Reading a minibinder interface on a DUF3024 protein

The binder covers a surface of strands, loops and a short stretch of helix, where aromatic and aliphatic side chains lie among charged ones. That surface belongs to a DUF3024 domain-containing protein from Alphaproteobacteria, and the binder is a three-helix design of 78 residues.

Target sequence: MYDLRMLYDETVARIEAFDDANGGGVGSYKNKGSCHLYLLETEAPIARLKPTGNGDEVRLGYWSHRRKWEDIDDMGGVVMPLDDALEFIANEAIFWTWT

Starting binder: MSIYEKSEELFNESDEELEIAKKKNSKELPILLLRYYILLDKIEHAMETAKKEDEEMLRKIYDIAFERYEEIKEILDQ

Modelled complex:
Amino acid sequence: MYDLRMLYDETVARIEAFDDANGGGVGSYKNKGSCHLYLLETEAPIARLKPTGNGDEVRLGYWSHRRKWEDIDDMGGVVMPLDDALEFIANEAIFWTWT
Amino acid sequence: MSIYEKSEELFNESDEELEIAKKKNSKELPILLLRYYILLDKIEHAMETAKKEDEEMLRKIYDIAFERYEEIKEILDQ
């Protein structure tokens, strides 16, 4: 049985390494089985990454206008390997526009 | 930059990318669908906090963005 705490700690470490490689400025924290990204300067939410338990796959969530974290309900949800999710978030202006 | 200006800029960039993706029959259409999905939420938020004149312009952008979102869904459903 895999240790879920070790999976989330590894995920946070990979997020931090990615951020350091891309100039820094992103914080992360674990909450209720998810890793949450936020902008250090403003504390504005960026994205949520929830490990699925299948390898390094994560489910992508966003901070909605209802002031809560939501998954994308369309297309059966958005799931991808962690590195792909980080690259997607980094390159998509939509995650950064109001931060 | 105002919240309206940020919304308009992101919409314009997305619209340009969509036109390119449609011409190339690009596999980036699912990525654009995700962007429009989130963009509609962000514009809704902007309208809640905007001045009355900005709200009207944001609503126009919202309606067009919704049309683009639905258009991408129809393309992908085929």

Every structure and every effect on binding described here is computed, not measured. Replacements are always in the binder, and each variant is built on and compared with the best design so far, the incumbent.

1. Binder L10, in helix 1, rests on target I94, and binder L33, in helix 2, on target M75. Does changing L to S at position 10 and L to V at position 33 impair predicted binding? Result: Yes, it is impaired, and the starting design stays. The variant has no reliable placement on the target. Both replacements remove hydrophobic bulk, and either could be responsible.

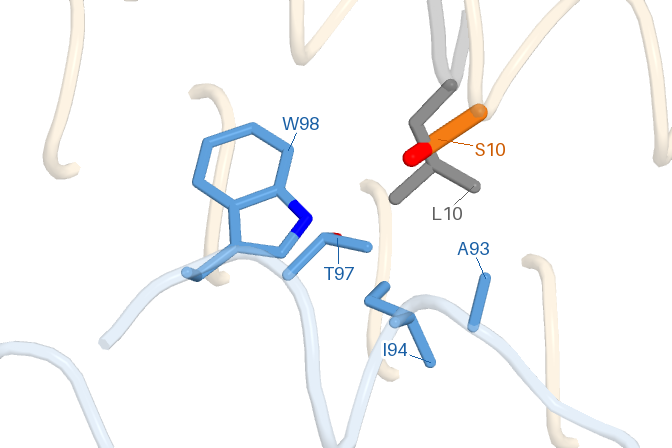
L to S at position 10 near target A93, I94, T97 and W98, with the old side chain gray, the new one orange and target residues blue. In every panel, a dashed line is a polar contact in that particular model; the text goes by what most predictions agree on, which may be fewer bonds.

2. Binder I31, in helix 2, lies against target F88. If we swap I to K at position 31, does the modelled hold change? Result: Yes, the binder is predicted to hold on better, and this becomes the incumbent. K31 keeps F88 and also reaches target M80. Lysine's long carbon stem probably supplies the packing, while its positive tip may suit the acidic target E92 nearby.

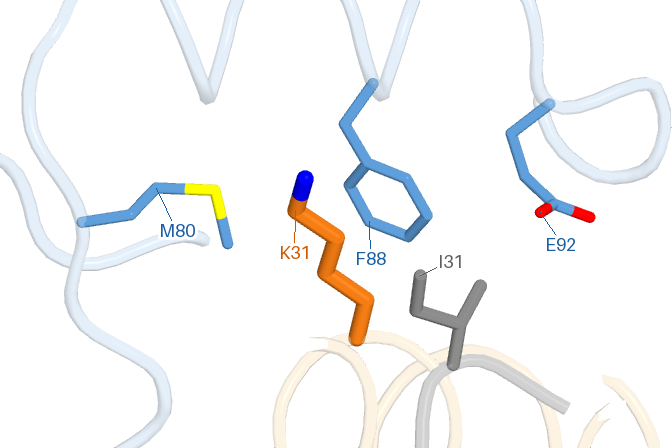
I to K at position 31, with target M80, F88 and E92.

3. In helix 2, binder I38 packs on target Y62, I94 and F95, while binder K42 hydrogen-bonds to Y62 and touches target I94 and W98. Do I to M at position 38 and K to L at position 42 enhance predicted affinity? Result: Yes, and both are carried forward. M38 keeps the same partners, while L42 only grazes target T97. Flexible methionine may fit this hydrophobic patch better, but the contacts do not explain the gain or assign it to either replacement.

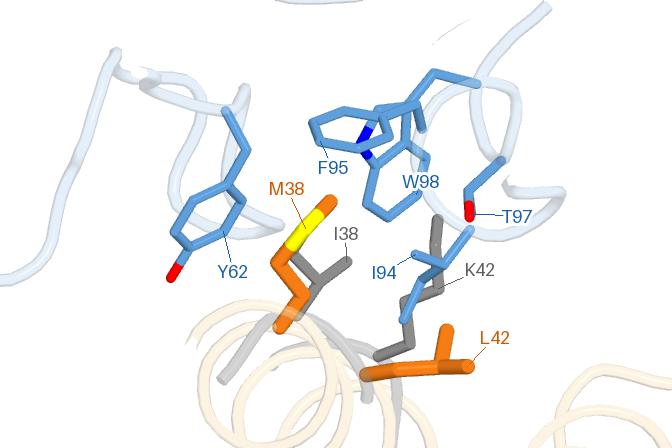
I to M at position 38 and K to L at position 42, with target Y62, I94, F95, T97 and W98.

4. Binder E17, in helix 1, has no lasting target contact. Would E to K at position 17 tighten or loosen the predicted grip? Result: Neither, likely, so the incumbent stays. K17 forms a salt bridge with target E92, but such a pair may barely repay the cost of shedding water.

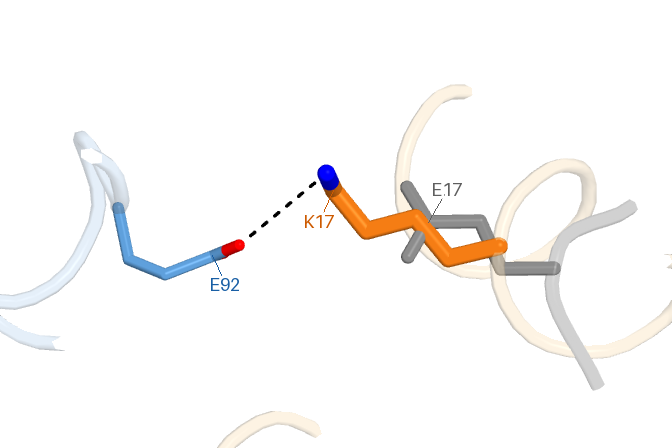
E to K at position 17, with target E92.

5. Binder P30, in helix 2, just brushes target V78. Does P to I at position 30 impair predicted binding? Result: No, binding is left about the same, and proline stays. I30 packs on V78, but binder K31 loses target M80, so the changes may cancel.

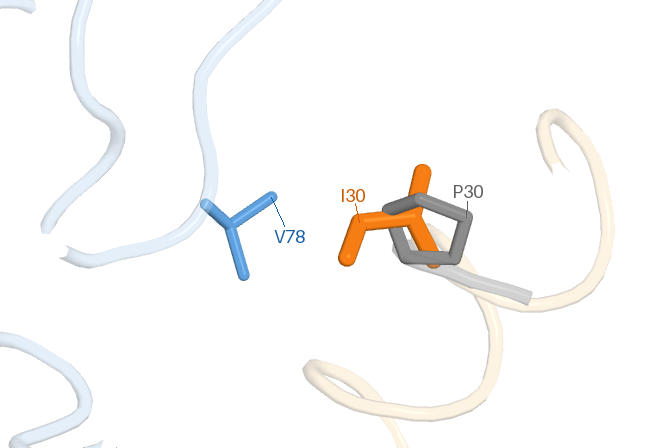
P to I at position 30, with target V78.

6. Binder K31 touches target M80 and F88, and binder M38 touches target Y62, I94 and F95. If we swap K to A at position 31 and M to I at position 38, does the modelled hold change? Result: Yes, it is predicted to weaken greatly, and the variant is dropped. A31 keeps only F88, while I38 retains its partners and adds target I72. Losing lysine's reach and charge is a plausible cause, though the return to isoleucine may also matter.

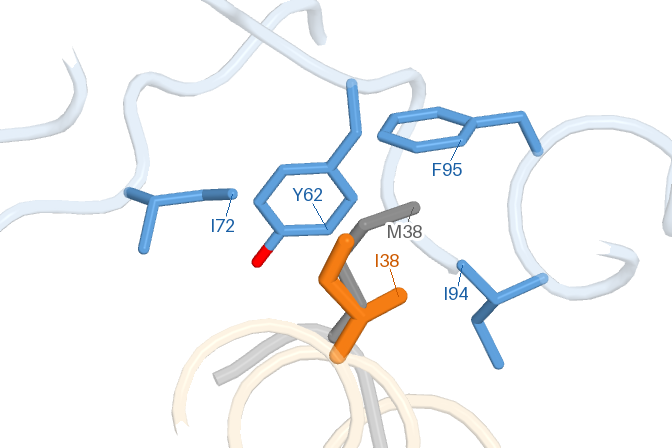
M to I at position 38, with target Y62, I72, I94 and F95.

7. Binder P30 grazes target V78, and binder E44, in helix 2, touches target H65 and forms a salt bridge with target R66. Do P to Y at position 30 and E to S at position 44 enhance predicted affinity? Result: No, it is diminished, and neither is kept. Y30 meets target M75, while S44 has no stable partner. Binder K31, L33 and L34 each lose a contact, suggesting that the bulky ring may shift this end of the helix.

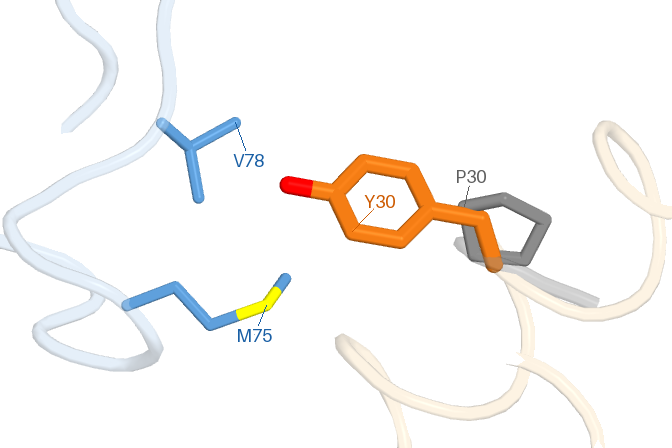
P to Y at position 30, with target M75 and V78 and the old binder superimposed on the new pose.

8. In helix 2, binder L34 sits on target L60, I72 and V78, and binder Y37 on target Y62, D71 and I72. Would L to Y at position 34 and Y to T at position 37 tighten or loosen the predicted grip? Result: They loosen it greatly, and the incumbent stands. Y34 adds target G61, Y62, F88 and F95, including a hydrogen bond to the G61 backbone, while T37 loses D71. More contacts need not mean a better fit: the new ring may crowd its site, and threonine covers less surface than tyrosine.

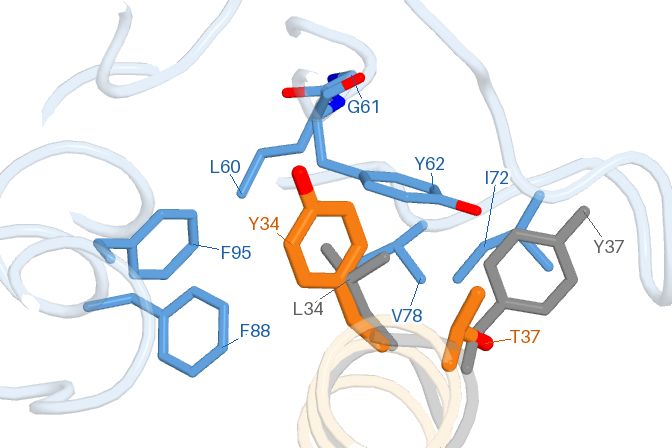
L to Y at position 34 and Y to T at position 37, with target L60, G61, Y62, I72, V78, F88 and F95.

9. Binder H45, in helix 2, contacts target H65 and W98. Does H to Y at position 45 impair predicted binding? Result: No, it improves binding in the model, giving a new incumbent. Y45 has the same partners, so its larger, less polar ring probably packs against them better.

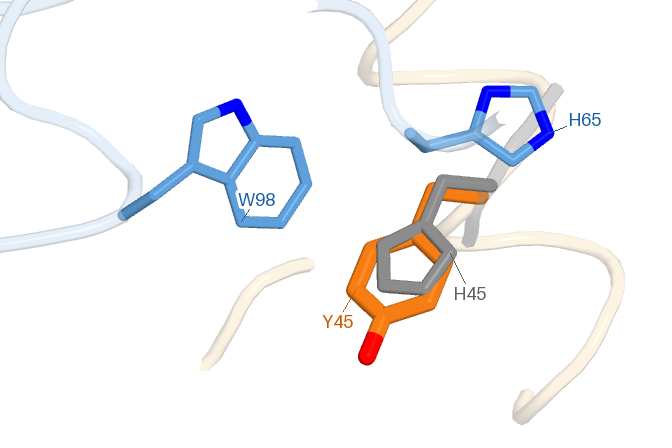
H to Y at position 45, with target H65 and W98.

10. Binder K31 lies on target M80 and F88, and binder Y37 on target Y62, D71 and I72. If we swap K to A at position 31 and Y to D at position 37, does the modelled hold change? Result: Yes, it is predicted to be far weaker, and both are discarded. No dependable pose emerges. Each replacement removes packing surface, and aspartate would face an acidic target loop running from E70 to D74.

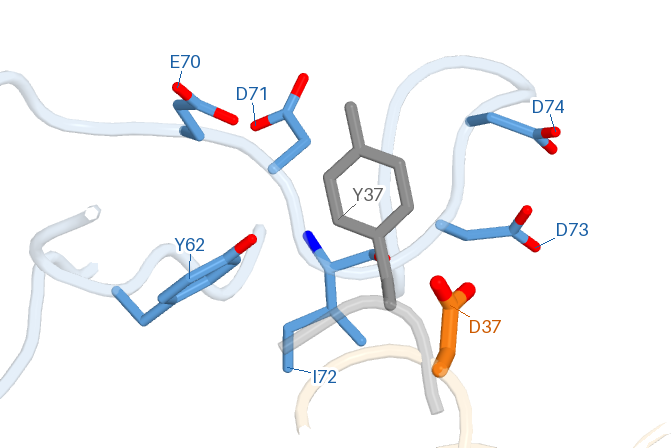
Y to D at position 37, with target Y62, E70, D71, I72, D73 and D74.

11. Binder L33 now packs on target I72, and binder L76, in helix 3, on target M75. Do L to V at position 33 and L to N at position 76 enhance predicted affinity? Result: No, it falls, so both leucines stay. V33 only skims target I72 and V78, and N76 makes no lasting contact. Together they probably leave this hydrophobic edge poorly covered.

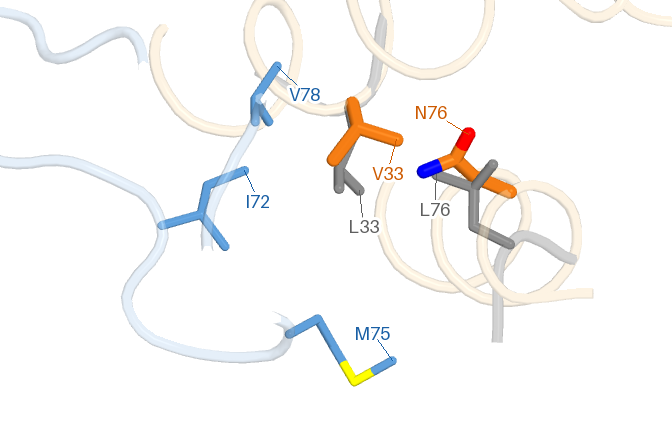
L to V at position 33 and L to N at position 76, with target I72, M75 and V78.

12. Binder K31 spans target M80 and F88. Would K to E at position 31 tighten or loosen the predicted grip? Result: It loosens it sharply, and lysine remains. E31 keeps F88, loses M80 and brings a negative charge close to target E92. Binder L34 also slips off target L60 and I72. Shorter reach and repulsion are the likely causes, consistent with lysine outperforming isoleucine here.

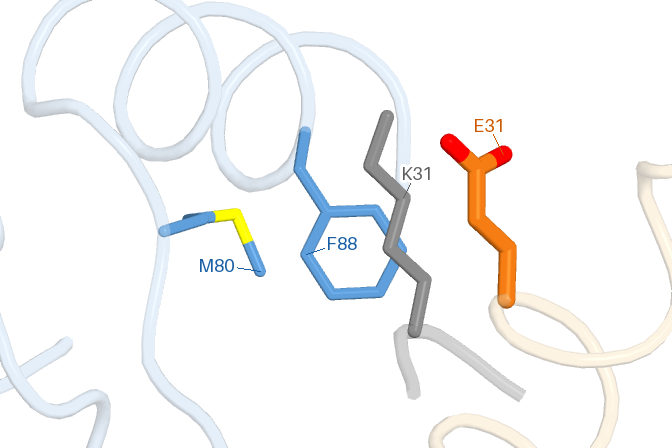
K to E at position 31, with target M80 and F88.

13. Binder E44 touches target H65 and pairs with target R66. Does E to M at position 44 impair predicted binding? Result: No, it is essentially unchanged, and the incumbent stays. M44 keeps H65 without the salt bridge, so that charge pair seems dispensable.

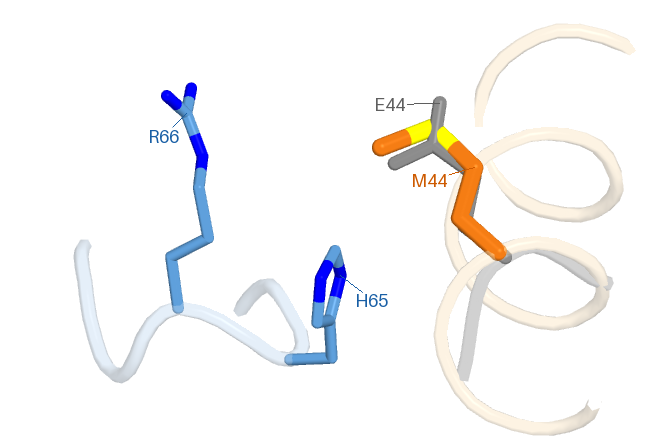
E to M at position 44, with target H65 and R66.

14. Binder L34 contacts target L60, I72 and V78, and binder M38 contacts target Y62, I94 and F95. If we swap L to F at position 34 and M to N at position 38, does the modelled hold change? Result: Yes, much of the predicted hold is lost, and neither is kept. F34 spreads onto target G61, Y62, F88 and F95, while N38 loses F95. A ring may again crowd position 34, and a polar amide probably suits the hydrophobic patch poorly. The two effects cannot be separated.

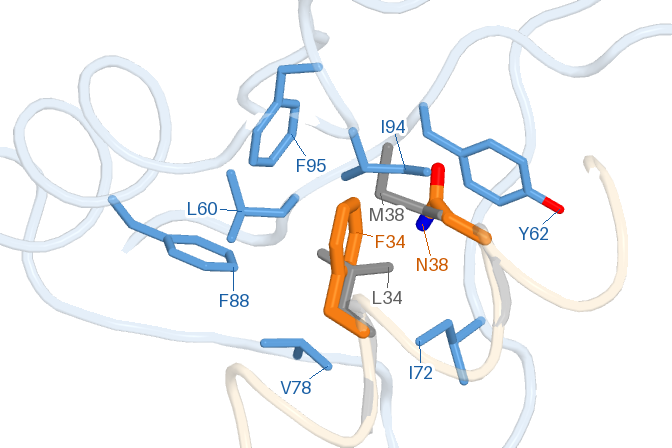
L to F at position 34 and M to N at position 38, with target L60, Y62, I72, V78, F88, I94 and F95.

15. Binder D15, in helix 1, has no steady partner on the target, while binder R35, in helix 2, packs against target E92 and forms a salt bridge with it. Do D to E at position 15 and R to V at position 35 enhance predicted affinity? Result: Yes, and both join the incumbent. E15 stays clear of the target, and V35 touches F88 and E92. Binder L10 gains target A93, and binder L39 gains target I94. Closer hydrophobic packing may outweigh the lost salt bridge, though glutamate could also help by stabilizing its helix.

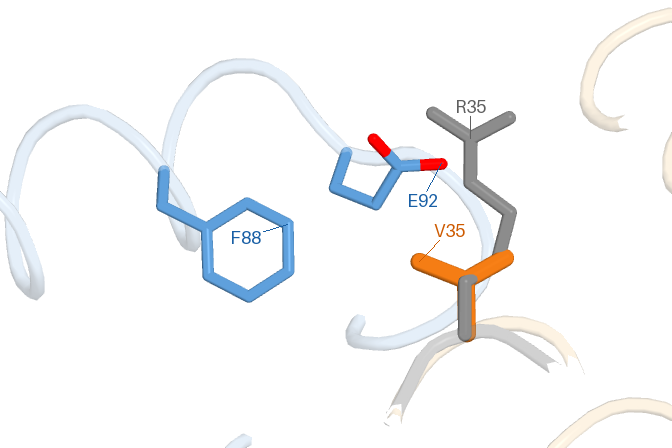
R to V at position 35, with target F88 and E92.

16. Binder Y45 rests on target H65 and W98. Would Y to F at position 45 tighten or loosen the predicted grip? Result: Neither, likely, and tyrosine stays. F45 keeps both partners, suggesting that the ring matters and the hydroxyl does not.

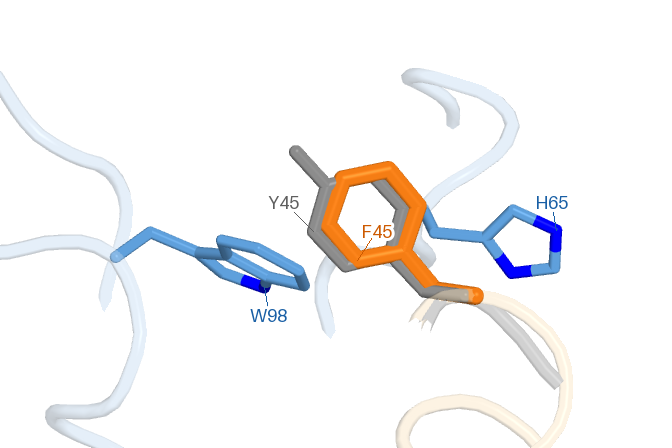
Y to F at position 45, with target H65 and W98.

17. Binder E17 now sits near the like-charged target E92, and binder Y45 packs on target H65 and W98. Do E to Y at position 17 and Y to Q at position 45 impair predicted binding? Result: Yes, and the incumbent is retained. Y17 makes only glancing contact with target F88 and E92, while Q45 keeps both of its partners. Losing the aromatic face at 45 would fit the other variants there, but Y17 may share responsibility.

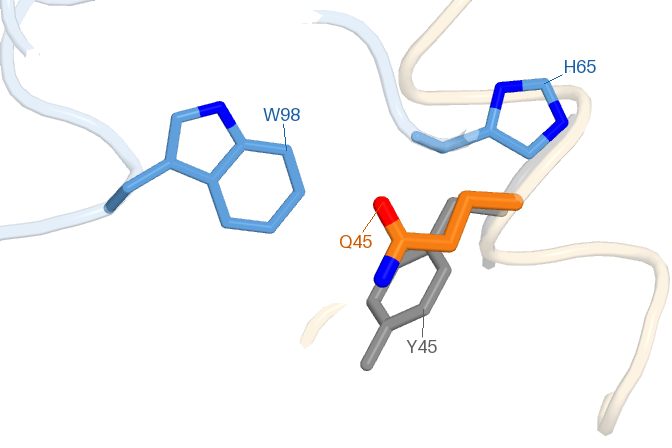
Y to Q at position 45, with target H65 and W98.

The best design overall is variant 15, which carries E15, K31, V35, M38, L42 and Y45. It is predicted to bind far better than the start, with a confidently modelled interface.

Final binder: MSIYEKSEELFNESEEELEIAKKKNSKELPKLLLVYYMLLDLIEYAMETAKKEDEEMLRKIYDIAFERYEEIKEILDQ

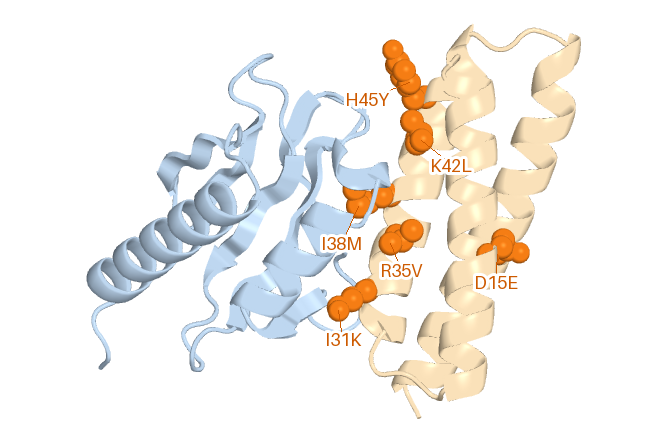
The final complex, with the target pale blue, the binder pale orange and side chains that differ from the start as orange spheres.

The predictions favor a binder whose second helix covers the target's hydrophobic surface with well-sized side chains. The clearest preferences are lysine at 31, reaching target M80 and F88, and tyrosine or phenylalanine at 45, against target H65 and W98. Paired replacements give less certain support to leucine at 34 on target L60, I72 and V78, tyrosine at 37 on Y62 and I72, methionine at 38 on Y62, I94 and F95, and valine at 35 beside F88. They also favor keeping the leucines at 10, 33 and 76. Binder D41 hydrogen-bonds to target H65 in both the first and final designs, but no variant tests it.

The predictions disfavor glutamate at 31 and, judging from paired replacements, alanine at 31, rings at 30 or 34, and small polar residues at 37 or 38. Adding a salt bridge at 17 or removing one at 44 makes little computed difference, so this target appears to reward close packing more than extra charge pairs.